# Designing a minibinder against a DUF302 protein

A tyrosine on a β-strand, with a broad ring and a polar tip, is the most distinctive residue of this site. Nearby runs a helix rich in polar side chains. The target is a DUF302 domain-containing protein from Pseudomonadota, and the binder is a 64-residue minibinder.

Target sequence: MKKIILAAAMLLTTLPGWAGSPGIYEKTIPGELETTYNSIHNNLENNGFYVIFEPNIGKNLDGMATRFGKDYNLNKLEDIRSMVFCNAAFANRLSNLDPAALALCPLHITLIQKAGQTTVLFVKPSMVAQGSPAQAVAREIETEVVKSIEAASK

Starting binder: SVVRFYYRQLSPEQQRQFIRQYNNYNQFYGRPEGDEASFLEFLRTPEGDRFFRERYRRRFGRDI

In silico complex, binder last:
Amino acid sequence: MKKIILAAAMLLTTLPGWAGSPGIYEKTIPGELETTYNSIHNNLENNGFYVIFEPNIGKNLDGMATRFGKDYNLNKLEDIRSMVFCNAAFANRLSNLDPAALALCPLHITLIQKAGQTTVLFVKPSMVAQGSPAQAVAREIETEVVKSIEAASK
Amino acid sequence: SVVRFYYRQLSPEQQRQFIRQYNNYNQFYGRPEGDEASFLEFLRTPEGDRFFRERYRRRFGRDI
């Protein structure tokens, strides 16, 4: 009866070990972070962006491990790296339509490494700019960034 | 120069991709768009040498 259907549904789920949200683009790509990172960096710069800053979040947090004690890195992430990037033409178009949309600038993505997989995280500009005259431009930016990320899975 | 030698060994498509990256960089710093001749002169500078070596390593997985 209904109980057989519930058992089959439970066999289909694998959990990534963290939540998510509709405002966060998330893509998991098998392999080492360095490979995916360098591919996305190149793809972004082929798609009109320039990478201006590359924080090593994992290294910064590792330097705080003693201070954080048993609260340090409870999800056992193996690496955390970010790229901060811009496109001046997009920034100018956002600003002209809605100066508040400059809160999206500069753009960034974060990569996390765990269990032989790299997960790419990106705040969706179209969700941030919802209700703004700049939303169409924000969606354009989102499309180009997602394209650069998705190309790394090939 | 070493970086110009390596650039000239690239395929035409790879060369075009480096020119695109060069012009995204120029746009960010408020510089005029450049062609291949402009890029080859850029590669003679320390700034251009660093620009090319970093992107070469990321694309090909090895240093010059």

All structures and effects on binding here are a computer model's presumably reasonable guesses, and none is measured. Each step makes one or more swaps in the template, the best design so far. The first template is the starting binder, which the model cannot place reliably on the target.

## Binder helices 2 and 4

Step 1. Does p.Gln21Leu + p.Arg55Ile leave binding intact?

Prediction: No, it impairs binding. Two polar binder residues, on helices 2 and 4 respectively, become hydrophobic. Neither design has a dependable pose, so contacts cannot explain the decline. Both swaps are dropped.

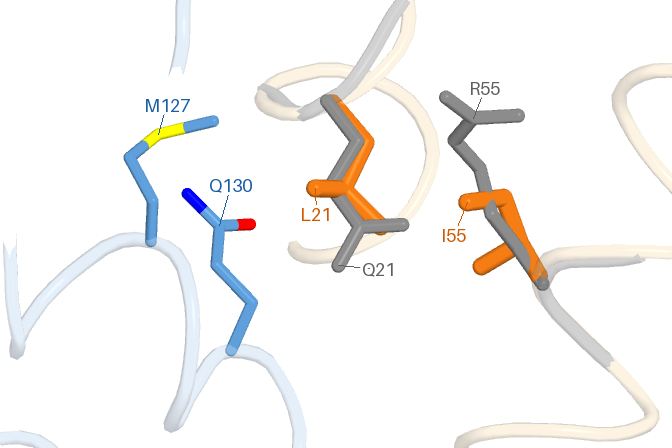
p.Gln21Leu + p.Arg55Ile near target Met127 and Gln130, with the old binder laid onto the new pose, old side chains gray, new ones orange and target residues blue. Dashes in these pictures mark polar contacts in a single prediction; a bond that most other predictions lack is treated as absent in the text.

Step 2. Is binding to the target diminished in the p.Glu54Asp variant?

Prediction: No; it is greatly enhanced. This helix 4 side chain keeps its charge but shortens by one carbon, and the binder now takes a definite pose. Its Asp54 only grazes target His41, too little to explain the gain, though a shorter side chain may let the helix settle more easily. The variant becomes the template.

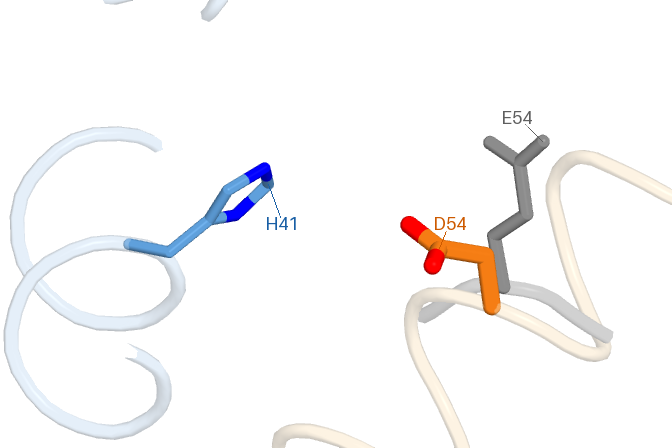
p.Glu54Asp beside target His41.

Step 3. I'm deciding whether to order p.Asp54Leu + p.Arg59Tyr. Does it bind better or worse than the template?

Prediction: Neither, it's about the same. Binder Leu54 brushes target His41, as aspartate does, and also target Glu54. Further along helix 4, position 59 hardly reaches target Asn42 with either side chain. Binder Arg58 gains contact with target Tyr37 but nears the like-charged target Arg81, while binder Asn24 stops resting on target Phe49. These changes may cancel, and the template stays.

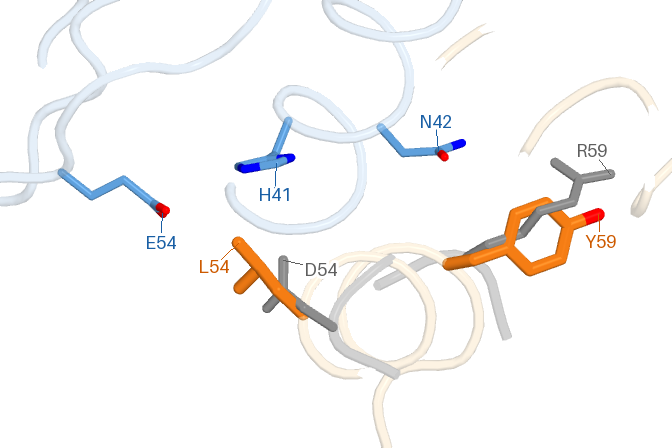
p.Asp54Leu + p.Arg59Tyr with target His41, Asn42 and Glu54.

Step 4. In what direction, if any, would p.Arg55Tyr move binding?

Prediction: Steeply downward. Arg55, on binder helix 4, forms a salt bridge with Glu45 on the target helix. With uncharged tyrosine there, the binder has no reliable placement, which suggests that the charge pair anchors it. Arg55 stays.

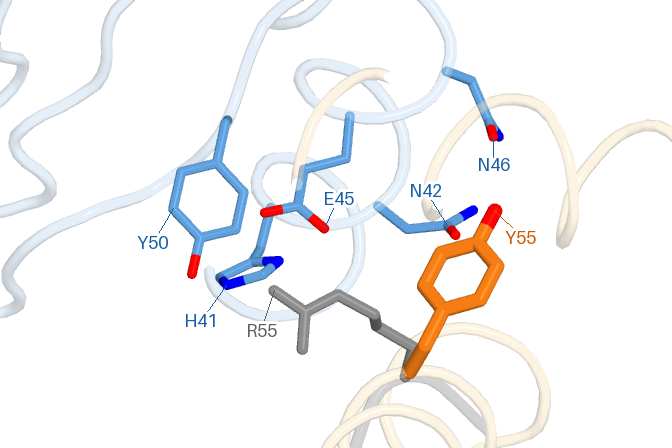
p.Arg55Tyr laid onto the earlier pose, with target His41, Asn42, Glu45, Asn46 and Tyr50.

## The target's strand and polar helix

Step 5. In which direction does p.Tyr25Met push binding?

Prediction: Upward. Position 25 on binder helix 2 lies against the target's strand tyrosine, Tyr50, both before and after the swap. Flexible methionine may fit that ring more closely than a second rigid ring can. Met25 joins Asp54 in the template.

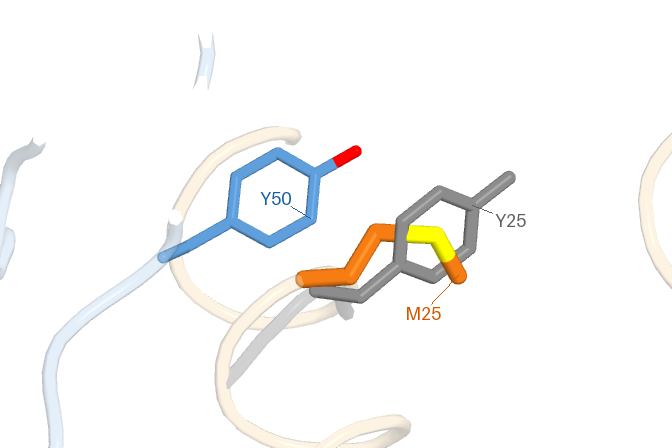
p.Tyr25Met against target Tyr50.

Step 6. Is p.Gln21Tyr deleterious to binding?

Prediction: Yes, deleterious. Binder Gln21 hydrogen-bonds to target Asn42 and Asn46 while leaning on target Glu45. Tyrosine lies against Glu45 and Asn46 and keeps the Asn46 bond, but loses the bond to Asn42. A slim amide probably suits this polar patch better than a bulky ring, and Gln21 stays.

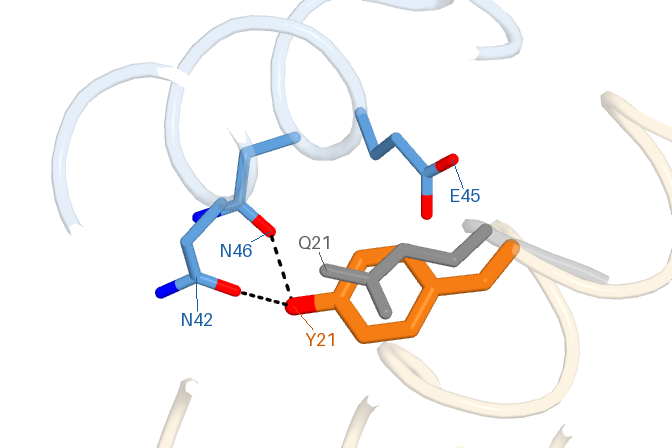
p.Gln21Tyr with target Asn42, Glu45 and Asn46.

Step 7. Does p.Met25Ile + p.Arg55His leave binding intact?

Prediction: No, it impairs binding severely. In the template, binder Met25 meets target Tyr50 and binder Arg55 pairs with target Glu45; the variant has no trustworthy pose. Histidine is shorter than arginine and mostly neutral, so a lost salt bridge is plausible, as in step 4. Branched isoleucine could also contribute. Neither swap is kept.

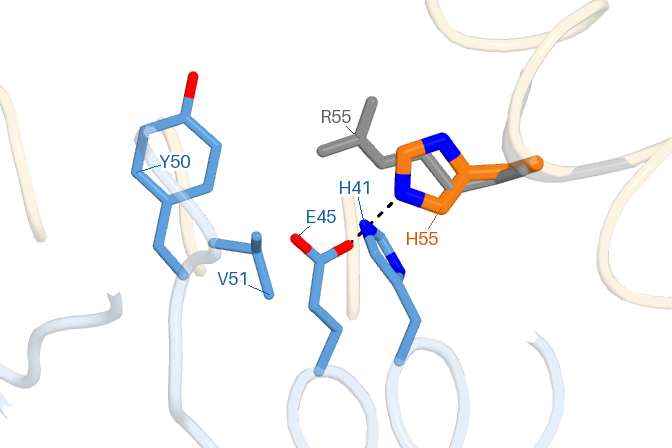
p.Arg55His with target His41, Glu45, Tyr50 and Val51.

Step 8. Is binding diminished in the p.Phe28Lys + p.Arg58Gln variant?

Prediction: Yes, greatly diminished. Phe28 on binder helix 2 covers target Tyr50, Ile52 and Cys86, a hydrophobic patch unlikely to welcome lysine's charge. Arg58 on binder helix 4 lies along target Asn38 and His41, hydrogen-bonds to that asparagine and forms a salt bridge with target Glu54, which glutamine cannot do. The pose becomes uncertain, and either swap could be responsible. Both are discarded.

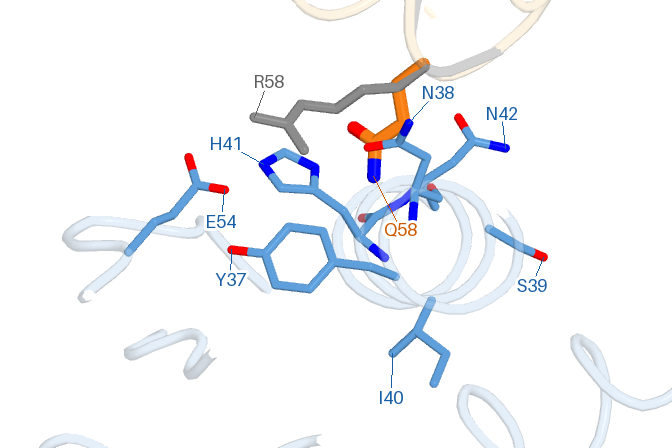
p.Arg58Gln laid onto the earlier pose, with target residues including Asn38, His41 and Glu54.

## The target's loop and its neighbors

Step 9. Suppose I order p.Asn24Phe + p.Arg58Gln. Does it bind better or worse than the template?

Prediction: Much worse; binding drops sharply. Asn24 on binder helix 2 hydrogen-bonds to the backbone of target Glu45 and Phe49 and sits against the target loop at Gly48 and Phe49. A phenylalanine side chain cannot make those bonds, and the model no longer settles on a pose. The recurrence of p.Arg58Gln casts suspicion on it without isolating it. The template is unchanged.

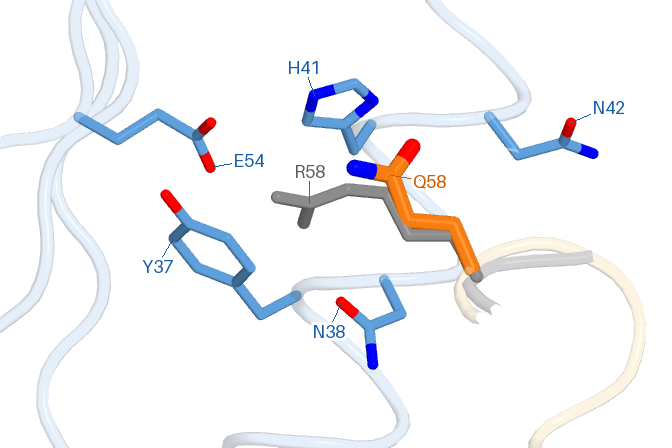
p.Arg58Gln overlaid on the earlier pose, with target Tyr37, Asn38, His41, Asn42 and Glu54.

Step 10. In what direction, if any, would p.Gln21Tyr + p.Asp54Tyr move binding?

Prediction: Far downward. Binder Tyr21 again gives up the bond to target Asn42. Binder Tyr54 trades a faint touch on target His41 for packing and a hydrogen bond with target Glu54, and binder Arg58 gains a backbone hydrogen bond with target Asn42. Despite these additions, the fall exceeds that of step 6, so Tyr54 seems to add a cost, perhaps through its bulk. Both swaps are dropped.

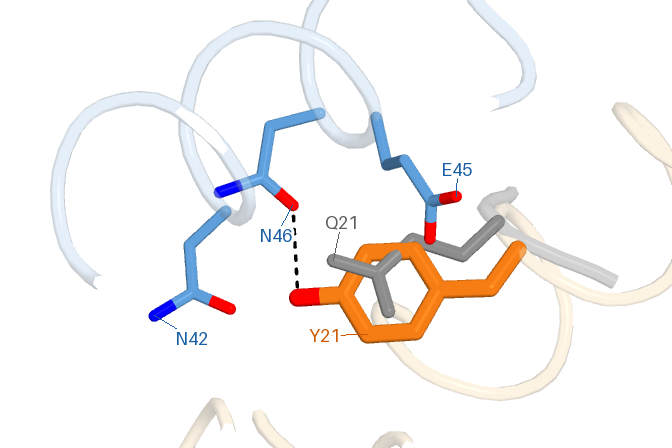
p.Gln21Tyr beside target Asn42, Glu45 and Asn46.

Step 11. In which direction does p.Asn24Tyr + p.Tyr29Met push binding?

Prediction: Downward. Binder Tyr24 spreads over target Glu45, Asn46, Asn47 and Gly48 without asparagine's backbone bonds, and binder Gln27 loses contact with target Ala88. Position 29, also on helix 2, meets target Tyr50 either way. A large ring at 24 may hold the helix away from the target, though the two effects cannot be separated. The template stays.

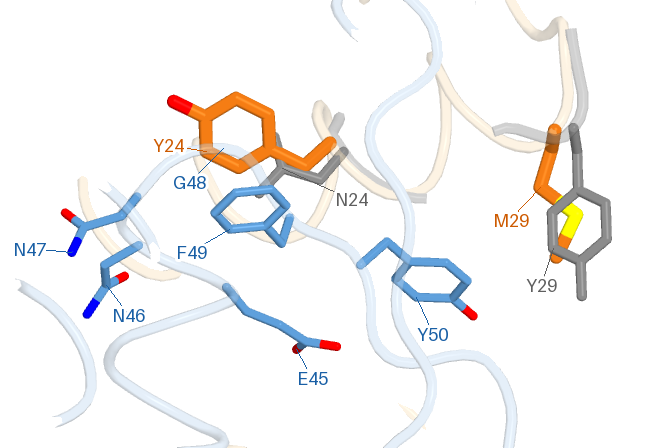
p.Asn24Tyr + p.Tyr29Met with the target stretch from Glu45 to Tyr50.

Step 12. Is p.Asn24Gly + p.Arg59Lys deleterious to binding?

Prediction: No; it is advantageous. Binder Gly24 gives up asparagine's backbone bonds and loop packing, and only skims target Tyr50. However, binder Lys59 rests on target Asn42, which arginine scarcely reaches, and binder Gln27 gains a hydrogen bond to the backbone of target Ala88. Less bulk at 24 may allow a closer fit, but lysine may share the credit. Both swaps enter the template.

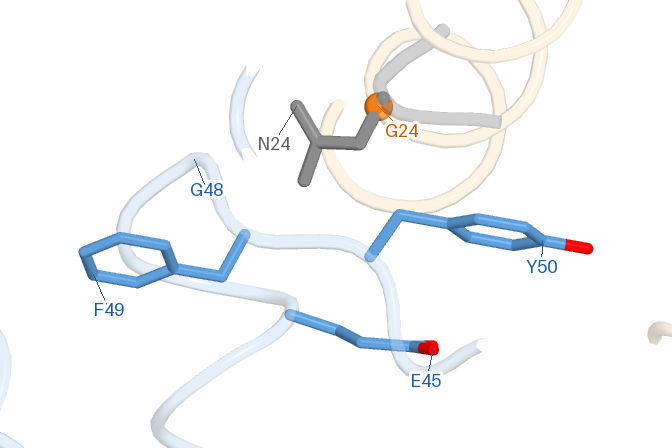
p.Asn24Gly with target Glu45, Gly48, Phe49 and Tyr50.

## Along the face of binder helix 2

Step 13. Does p.Gln21Leu + p.Gln27Ser leave binding intact?

Prediction: No, it impairs binding badly, and the pose becomes unreliable. Leucine cannot reproduce the hydrogen bonds from binder Gln21 to target Asn42 and Asn46. Serine is probably too short to replace binder Gln27, which touches target Ala88 and bonds to its backbone. Either loss could matter, and both glutamines stay.

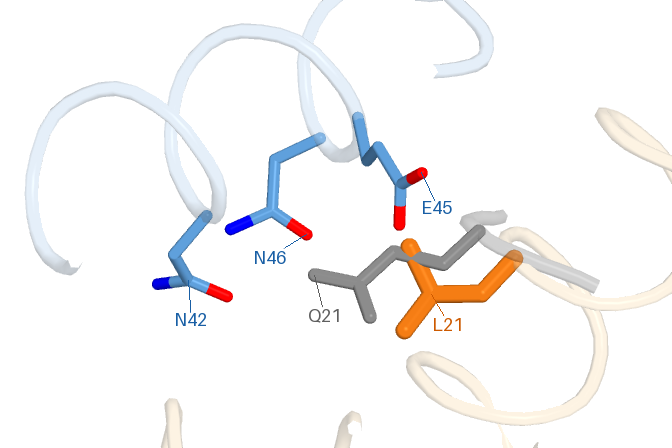
p.Gln21Leu with target Asn42, Glu45 and Asn46.

Step 14. Is binding diminished in the p.Gln17Asn + p.Gly24Ala variant?

Prediction: No; it is enhanced. Binder Ala24 nestles against target Gly48 and Tyr50, where glycine makes almost no contact. Binder position 17 touches target Asn46 with either amide, and binder Gln21 now lies against Asn46 too, although binder Lys59 loses its packing on target Asn42. Alanine plausibly fills a small gap and steadies helix 2, but it is not tested alone. Both swaps are carried forward.

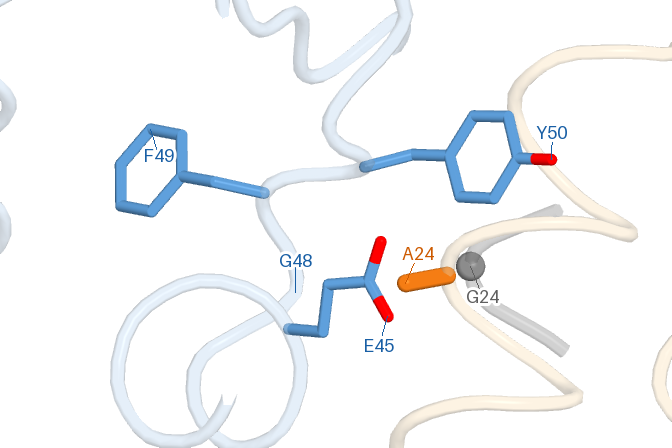
p.Gly24Ala with target Glu45, Gly48, Phe49 and Tyr50.

Step 15. I'm considering ordering p.Tyr29Phe + p.Arg62Lys. Does it bind better or worse than the template?

Prediction: Neither, it's about the same. Binder Phe29 keeps the contact with target Tyr50, suggesting that the hydroxyl is dispensable. Position 62, in a binder loop, has no lasting target contact in either form. Binder Gln27 gains a hydrogen bond to target Asn87 without evident net benefit, and the template is retained.

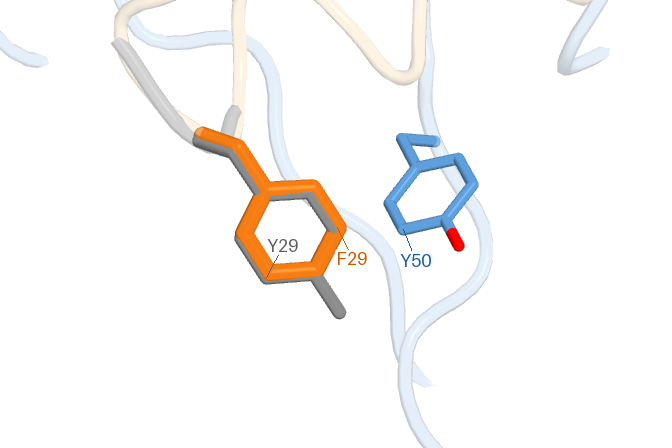
p.Tyr29Phe against target Tyr50.

Step 16. In what direction, if any, would p.Arg20Tyr + p.Gln21Arg move binding?

Prediction: Sharply downward. Binder Tyr20 keeps arginine's contact with target Asn46 and adds packing and a backbone bond at target Gly48. Binder Arg21 bonds to target Asn42 and forms a salt bridge with target Glu45, but loses glutamine's hold on Asn46. Binder Asn17 switches from packing on Asn46 to hydrogen-bonding with it. Meanwhile binder Ala24 leaves target Gly48 and Tyr50, and binder Asp54 nears the like-charged target Glu54. The new side chains may shift the binder out of its close fit. Neither is kept.

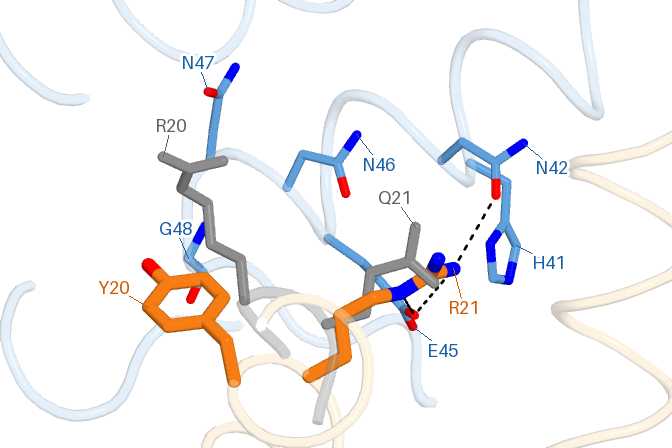
p.Arg20Tyr + p.Gln21Arg with target residues including Asn42, Glu45, Asn46 and Gly48.

## The whole interface

The best design comes from step 14 and is predicted to bind far better than the start, with a confidently modelled interface. It carries p.Gln17Asn + p.Asn24Ala + p.Tyr25Met + p.Glu54Asp + p.Arg59Lys.

Final binder: SVVRFYYRQLSPEQQRNFIRQYNAMNQFYGRPEGDEASFLEFLRTPEGDRFFRDRYRRKFGRDI

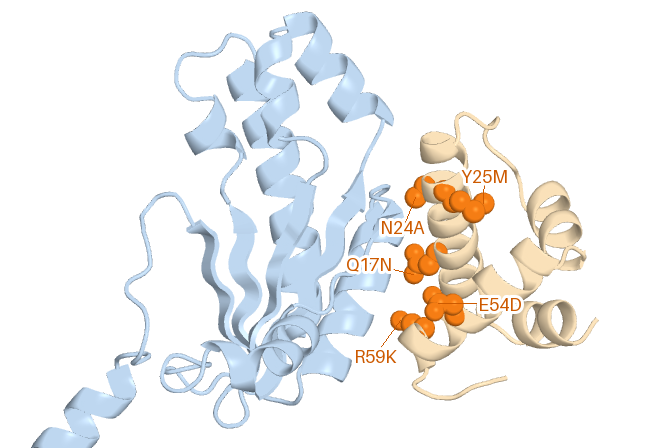
The final complex, with the target pale blue, the binder pale orange and side chains that differ from the start as orange spheres.

On binder helix 2, the predictions favor a largely nonpolar cluster around target Tyr50: a small residue such as alanine at 24, methionine at 25, phenylalanine at 28 and either tyrosine or phenylalanine at 29. Beside it, they favor glutamine at 21, hydrogen-bonded to target Asn46, which binder Asn17 and Arg20 also touch. Binder Gln27 extends the interface to target Ala88.

On helix 4, they favor arginines at 55 and 58, paired with target Glu45 and Glu54 respectively, and a compact residue such as aspartate at binder position 54.

They disfavor removing either arginine, replacing Gln21, or placing a ring at 24, lysine at 28, or glutamate or tyrosine at 54. The evidence for binder positions 24, 27, 28, 29 and 58 comes only from combined swaps and is less certain. Overall, the predictions favor a close fit over extra contacts made by bulkier side chains.